Designing a nanobody against an SbsA Ig-like domain

The site on this SbsA Ig-like domain-containing protein from Arenimonas is a stretch of strand and loop, rich in proline and glycine, with hydrophobic and acidic side chains mixed in. Proline offers a nonpolar ring but no backbone NH, and glycine has no side chain to grip. The problem is to cover this uneven surface while satisfying the polar groups that become buried.

Target sequence: MHLLSSSTSSPAAKVIADVQVHCLRPSHCQTACAPGRTVLEIHFNRPMAPTIHIFGDMPEVLGPPTWNDARDVLVIPVMLAPRARYRLRLNAGTDAGFRGEDGQLLAPCEWSFSVR

Starting nanobody: QVQLVESGGGSVQAGGSLRLSCVASGDIDSILFMGWFRQAPGKEREGVAALRRSDGSTYYADSVKGRFTVSLDNAKNTVYLQMNSLKPEDTALYYCAAYVLYRTPSGGVILTIYWGQGTQVTVSA

Folding the sequences together gives this model.
Amino acid sequence: MHLLSSSTSSPAAKVIADVQVHCLRPSHCQTACAPGRTVLEIHFNRPMAPTIHIFGDMPEVLGPPTWNDARDVLVIPVMLAPRARYRLRLNAGTDAGFRGEDGQLLAPCEWSFSVR
Amino acid sequence: QVQLVESGGGSVQAGGSLRLSCVASGDIDSILFMGWFRQAPGKEREGVAALRRSDGSTYYADSVKGRFTVSLDNAKNTVYLQMNSLKPEDTALYYCAAYVLYRTPSGGVILTIYWGQGTQVTVSA
């Protein structure tokens, strides 16, 4: 029997979920998105620090990215070009980027969608 | 890299005015927006105002519309926040922020944000 410091996890406390993307607008792999002025939305499962890291074929940004009052949704005003394909990655596995208020980094997350 | 230095904070009575300044240096051509956030004691940082560098378009939080004005002096790479009709609830540490888009050799870009160190604004009743 191996009794290592397993009790340090406090069996009575719930494990706090890792930072994750809960929902994307447009959804990942969505096709035929309407062209023109719209917003991108990134919904997280937890309140986030006000850090940002999006890499890829970023559409034209039309206004400042903003967090909602609960700080779990980032809204980015954009222009979607007709017939464009956008391939993005949230975070790159470095120590900079999207993170929860507790400092935990979001694992890299792929996000693609295409416009009609 | 972008570096941001705020100044102009201080103490005023309610109804007073202050002007904050933020000087940008470094890779300033990559800046899309410059703006202001604030953090009151015990609260999280919130957006206050922003300005698009390319055309001067402005954006404001509802709580400051009509009282605060953001502006840019391109020659000095300096963004200003004129704060009028100040209220005790405007008391906060005010941060300059820059939204930056870097192009990579592969043709992709990185959207990120840089922060200043903050300047204190205290509004007494």
């Amino acid at each position: 029997m191996h009794l290592l410091s397993s009790s340090t996890s406090s069996p009575a406390a719930k494990v706090i979920a890792d930072v994750q993307v809960h929902c994307l607008r447009p959804s990942h792999c969505q096709t035929a998105c309407a062209p023109g002025r719209t917003v991108l939305e990134i919904h997280f499962n937890r309140p986030m620090a006000p850090t940002i890291h999006i890499f890829g074929d970023m559409p034209e940004v039309l206004g400042p990215p903003t967090w909602n009052d609960a700080r779990d949704v980032l809204v980015i005003p954009v222009m979607l070009a007709p017939r464009a394909r956008y391939r993005l990655r949230l975070n790159a596995g470095t120590d900079a980027g999207f993170r929860g208020e507790d400092g935990q980094l979001l694992a890299p997350c792929e996000w693609s969608f295409s416009v009609r | 890299q972008v570096q941001l230095v705020e100044s102009g904070g201080g103490s005023v009575q309610a109804g007073g005015s202050l002007r904050l300044s933020c000087v940008a240096s470094g890779d300033i051509d990559s800046i899309l927006f410059m703006g202001w956030f604030r953090q009151a004691p015990g609260k999280e940082r919130e957006g206050v105002a922003a300005l698009r560098r390319s055309d001067g378009s402005t954006y404001y939080a509802d709580s400051v519309k009509g009282r605060f004005t953001v502006s840019l002096d391109n020659a000095k790479n300096t963004v200003y926040l004129q704060m009028n009709s100040l209220k005790p609830e405007d008391t906060a540490l005010y941060y300059c922020a820059a939204y930056v888009l870097y192009r990579t050799p592969s043709g992709g870009v990185i959207l990120t944000i840089y922060w200043g160190q903050g300047t204190q604004v205290t509004v007494s009743a």

Residues are numbered sequentially along each chain, without an antibody numbering scheme. All structures here are models, so every effect on binding is a prediction and none is a measurement.

At the start, the nanobody's CDR3 runs alongside target residues I52 to G56, while CDR1 and CDR2 cover target V61 to P64. Each round mutates the nanobody and compares it with the reference, the best design so far.

1. F33L/I110E makes predicted affinity fall sharply. In the reference, F33 of CDR1 rests against target V61, G63 and P64, and I110 of CDR3 against target H53 and F55. The variant has no reliably modelled binding position. A smaller side chain at 33 and a charge beside a phenyl ring could each be costly, but the pair cannot separate them.

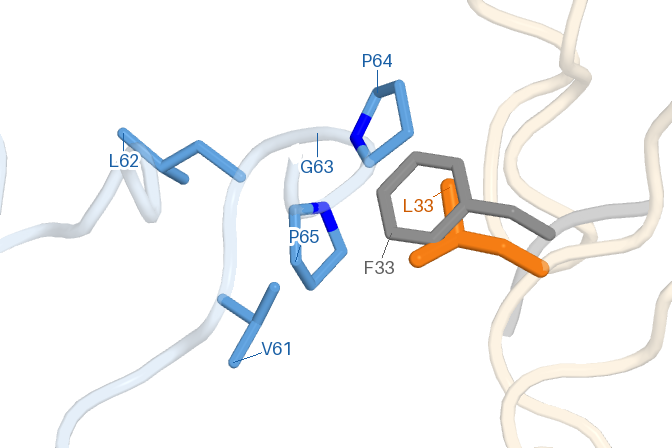
F33L near target V61 to P65, with the old side chain in gray, the new one in orange and target residues in blue. Throughout, dashed lines are the polar contacts of just the one model drawn; the description keeps to bonds found in a majority of the models.

2. L32I raises predicted affinity and becomes the reference. This CDR1 residue touches target V61 both before and after. Isoleucine branches closer to the backbone and may fit the loop better, though the contacts do not explain the gain.

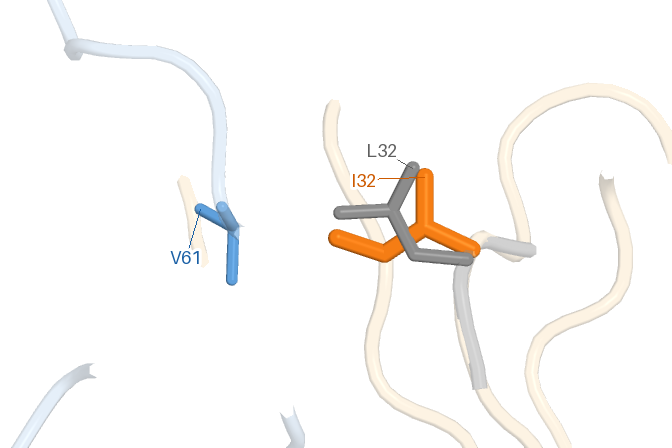
L32I beside target V61.

3. Y59R/Y99E is predicted to be very harmful. Y59 in CDR2 normally covers target G63 and P64 and hydrogen-bonds to the L62 backbone. Y99 in CDR3 meets target I52, P64 and P65 and bonds to the P65 backbone. Aromatic faces stack well on proline, which charged chains probably cannot imitate, and the model finds no convincing placement for the variant.

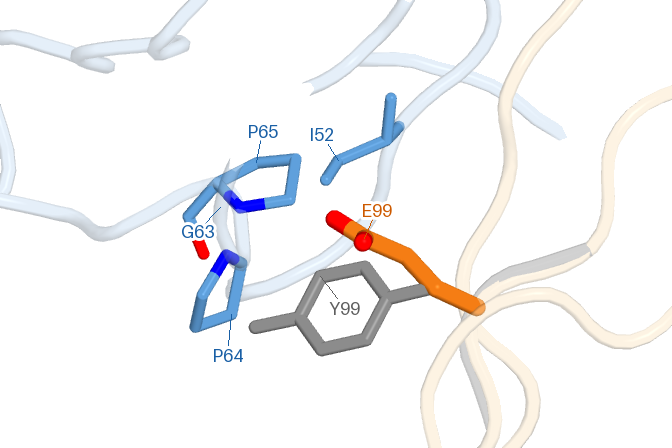
Y99E with target I52, G63, P64 and P65, the variant overlaid on the earlier design's pose.

4. With R52F/Y59W, predicted affinity drops steeply. Phenylalanine cannot make the salt bridge from CDR2's R52 to target E60, and tryptophan lacks the hydroxyl that Y59 can offer the target's L62 backbone. The two large rings might also crowd each other, but the modelled complex is too uncertain to tell.

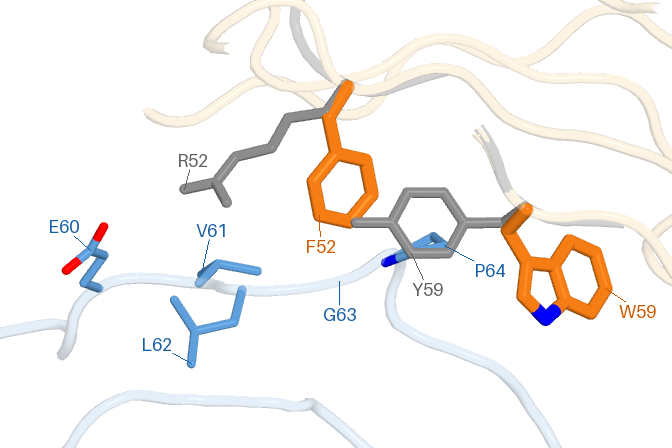
R52F/Y59W with target E60 to P64, the variant overlaid on the earlier design's pose.

5. Y99S/I113R also brings a large fall in predicted affinity. Serine only grazes target P65, giving up tyrosine's ring contacts and hydrogen bond. In CDR3, R113 keeps isoleucine's contact with target I52, loses T51 and bonds to the backbone of P50 and P65. Meanwhile, framework W115 loses its own bond to target P50. The new hydrogen bonds apparently do not repay these losses.

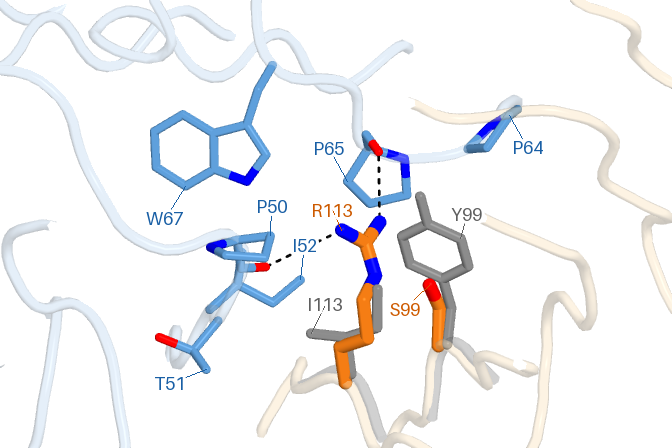
Y99S/I113R among target P50, T51, I52, P64, P65 and W67.

6. Y99F/T112D is predicted to do substantial harm. F99 still touches target I52 and P65, but loses P64 and has no hydroxyl for the backbone bond. Further along CDR3, D112 gives up threonine's bond to the target I52 backbone and makes only marginal contact. Either lost bond could matter, as could a carboxylate without a partner.

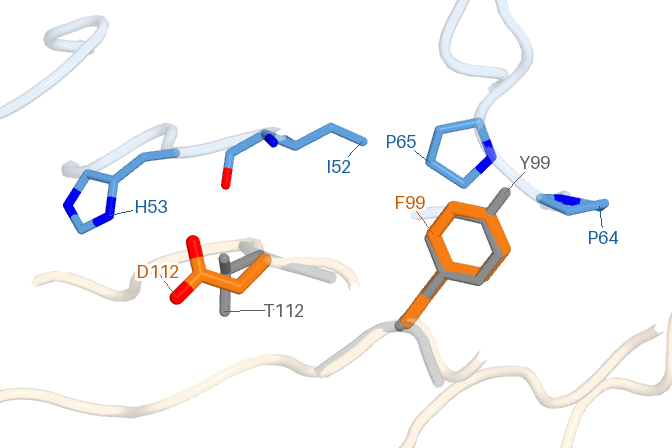
Y99F/T112D near target I52, H53, P64 and P65.

7. For F33W/I110S, predicted affinity is far lower. W33 covers target G63 and P64 as phenylalanine does, but S110 is too short to maintain isoleucine's contact with target H53 and F55. Nanobody Y59 and W115 also lose their bonds to the target backbone. Lost hydrophobic cover at 110 and extra bulk at 33 are both plausible causes.

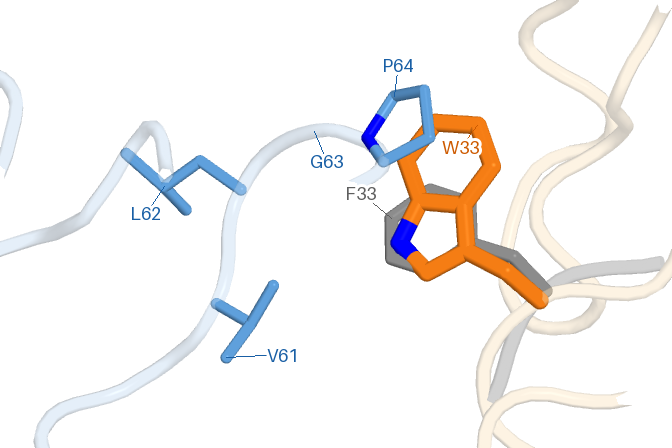
F33W against target V61 to P64.

8. F33Y/Y59V lowers predicted affinity greatly. Y33 keeps its contact with target G63 and P64 and adds hydrogen bonds to the backbone of L62 and G63. V59 retains only P64, losing G63 and the bond to L62. Supplying a hydroxyl from a different position evidently does not guarantee an equivalent interface.

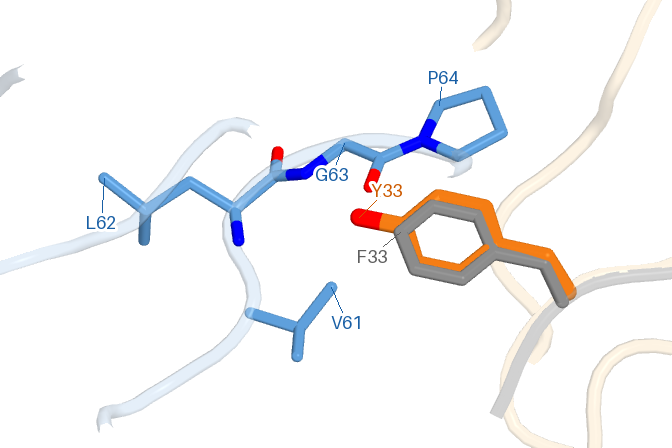
F33Y beside target V61 to P64.

9. Y59R/T112V is predicted to be strongly harmful. It removes the Y59 ring from target G63 and P64, along with the T112 hydroxyl that can bond to the target I52 backbone. Valine mimics threonine's shape but not its polarity. No dependable bound structure emerges, so neither mutation can be singled out.

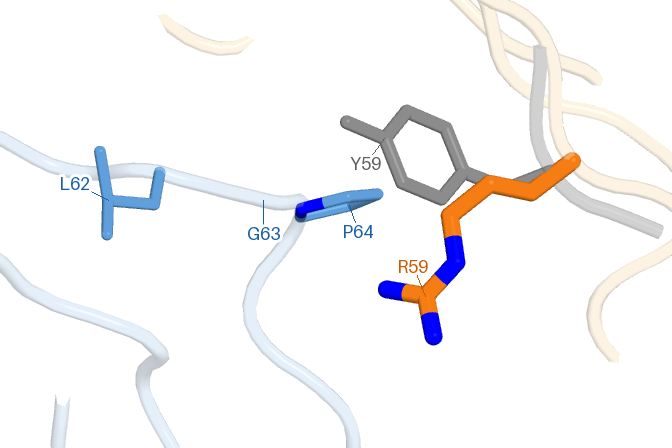
Y59R near target L62, G63 and P64.

10. Y99M alone sends predicted affinity sharply down. Methionine touches target P65 but loses I52, P64 and the backbone hydrogen bond. Nanobody I113 also leaves target I52, and W115 loses its bond to P50. This single mutation suggests that hydrophobicity is not enough at 99, where a flat ring with a donor does more.

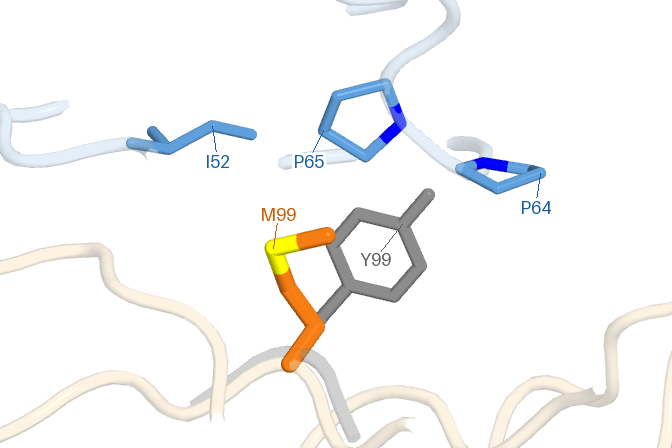
Y99M with target I52, P64 and P65.

11. D55T/G108K is predicted to be helpful, and both mutations enter the reference. In CDR3, glycine scarcely reaches the target, whereas K108 lies along target F55 and G56 and forms a salt bridge with D57. Lysine's hydrocarbon stem and charged tip suit this combination. The gain comes despite lost contacts at nanobody I32, T104 and L111. Position 55 in CDR2 has no stable contact either way, but removing its charge could contribute near an acidic site.

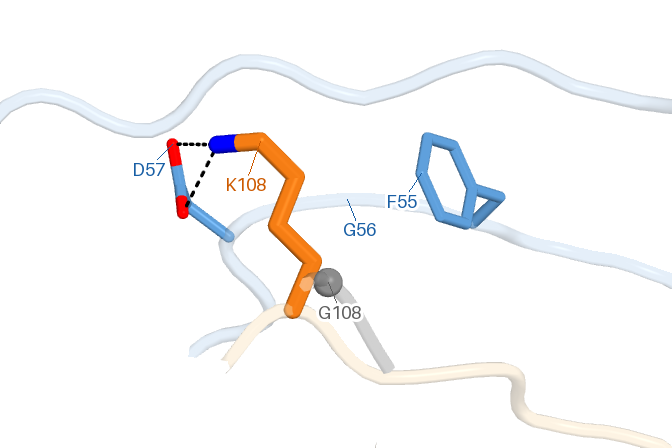
G108K alongside target F55, G56 and D57.

12. Predicted affinity falls with F33L/R52L. L33 keeps target G63 and P64 but loses V61, while L52 gives up arginine's salt bridge to target E60 and its bond to the V61 backbone. Framework E44 also loses its salt bridge to target R71. The smaller side chains seem to hold this loop less completely, although a few contacts appear elsewhere.

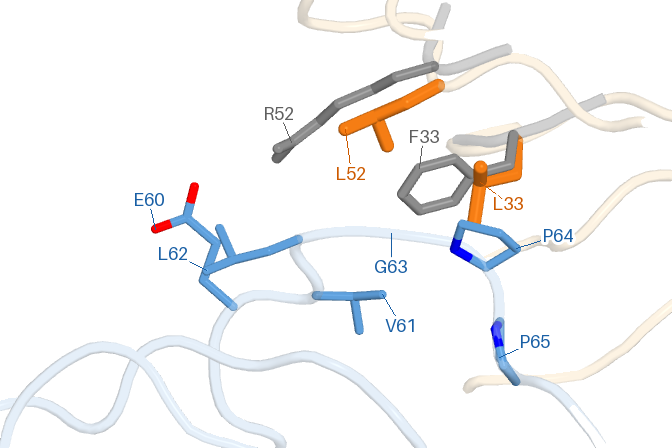
F33L/R52L facing target E60 to P65.

13. Y99A is predicted to be harmful. Alanine loses target P64 and the backbone bond, and hardly reaches P65, again pointing to the value of a ring with a donor. The penalty is milder than methionine's, so side-chain size alone does not set it. The reference has changed since then, however, and the contacts leave the difference unexplained.

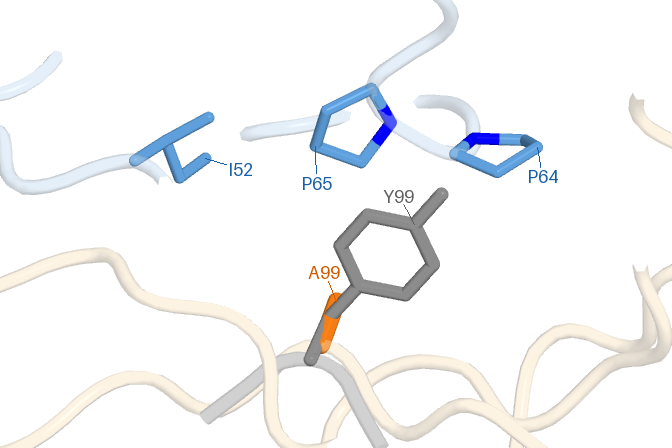
Y99A near target I52, P64 and P65.

14. K108F/T112Y produces a large drop in predicted affinity. F108 touches target F55, G56 and D57 but cannot form the salt bridge. Y112 reaches target H53 and A96 while abandoning the bond to the I52 backbone, and nanobody R52 loses its salt bridge to target E60. Added aromatic surface appears a poor trade for these polar pairings.

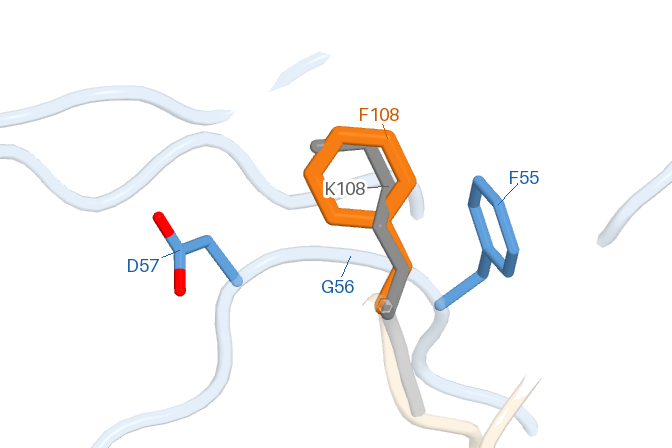
K108F against target F55, G56 and D57.

15. With Y99W/V109Y, predicted affinity rises, and the pair joins the reference. W99 preserves the contacts with target P64 and P65 and the bond to the P65 backbone, which its indole NH can donate. In CDR3, Y109 loses valine's contact with target M58 but keeps the main-chain bond to G56. Nanobody I32, R52 and K108 also gain contacts. A broader ring over the prolines is an attractive explanation, but neither mutation is tested alone.

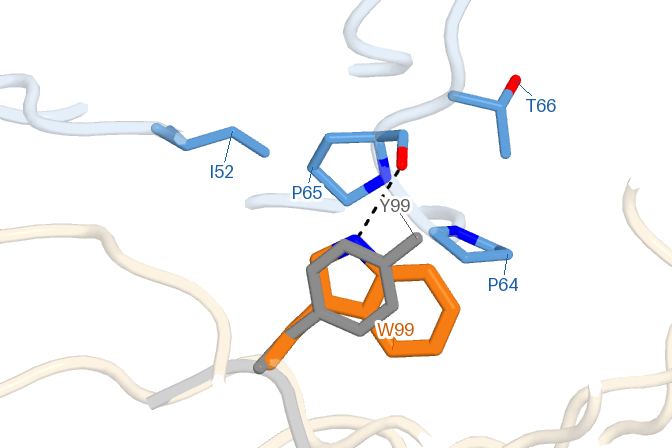
Y99W with target I52, P64, P65 and T66.

16. R52V/Y59I is predicted to be roughly neutral and is not kept. V52 loses the salt bridge to target E60 and the bond to V61, while I59 retains only target P64. Even W99 loses its backbone bond. New contacts from nanobody F33, F37 and E44, to target P65, P50 and R71 respectively, may compensate. The contacts do not fully explain this tolerance, but it shows that R52 and Y59 are replaceable in this background.

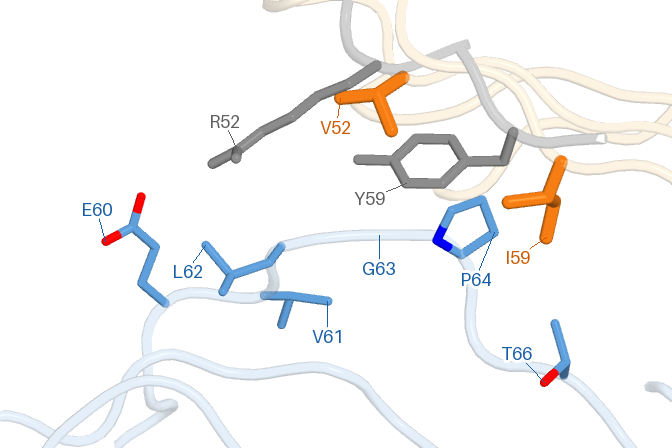
R52V/Y59I near target E60 to P64 and T66.

17. I113V leaves predicted affinity essentially unchanged, and the reference stays. Valine touches target T51 and I52 just as isoleucine does. Both branch next to the backbone, so that shape may matter more than the extra carbon.

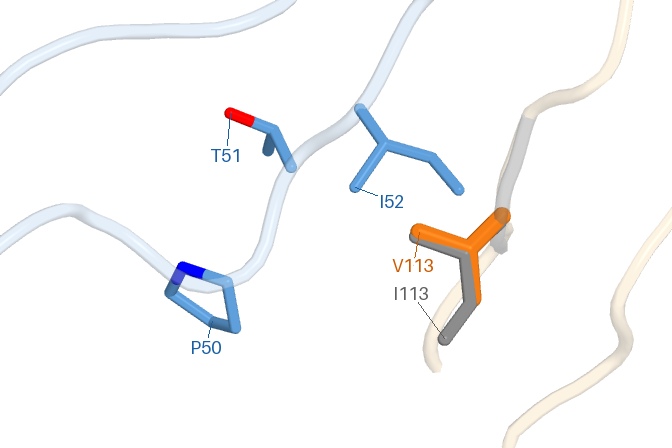
I113V beside target P50, T51 and I52.

18. L101Y/I113M makes predicted affinity fall. Y101 in CDR3 touches target M58, as leucine does, while unbranched M113 keeps target I52 but loses T51. Nanobody R52 loses its salt bridge and W99 its backbone bond, though F37 and E44 gain contacts. Either replacement may shift the fit across the interface.

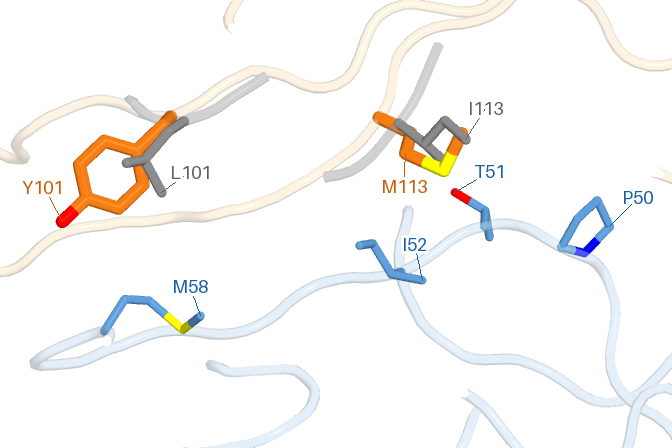
L101Y/I113M with target P50, T51, I52 and M58.

The best design is the reference from round 15, carrying L32I/D55T/Y99W/G108K/V109Y. Its predicted affinity is far above that of the start, and its interface is modelled with confidence.

Final nanobody: QVQLVESGGGSVQAGGSLRLSCVASGDIDSIIFMGWFRQAPGKEREGVAALRRSTGSTYYADSVKGRFTVSLDNAKNTVYLQMNSLKPEDTALYYCAAWVLYRTPSGKYILTIYWGQGTQVTVSA

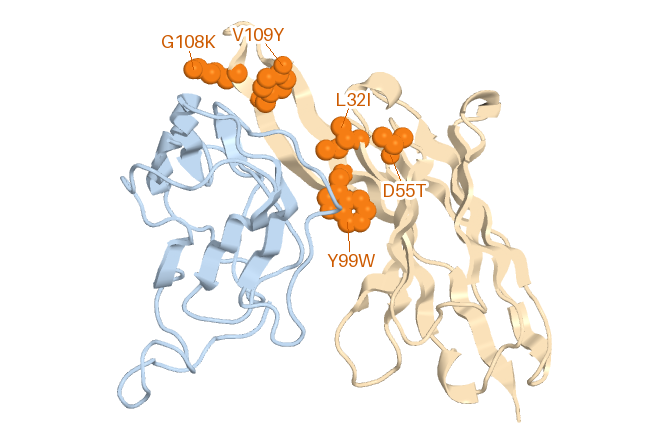
The whole final complex, with the target in pale blue, the nanobody in pale orange and side chains that differ from the start as orange spheres.

The predictions favor a binder that pairs with the target's backbone and covers its prolines. The clearest preference is at nanobody position 99, for tryptophan or tyrosine, whose rings meet target P64 and P65 while donating a hydrogen bond. Along the target strand, Y109 and L111 make main-chain bonds to G56 and I54, and T112 bonds to the I52 backbone. Around them, the favored residues are lysine at 108 for target D57, a hydrophobe at 110 for F55, and isoleucine or valine at 113 for T51 and I52.

Over target E60 to P64, the models favor isoleucine at 32 and phenylalanine at 33. R52 and Y59 serve this loop well, although one joint replacement is tolerated. The changes to avoid are nonaromatic residues at 99 and, on the less certain evidence of paired mutations, replacing F33 or T112, putting arginine at 59, or making 110 small or acidic.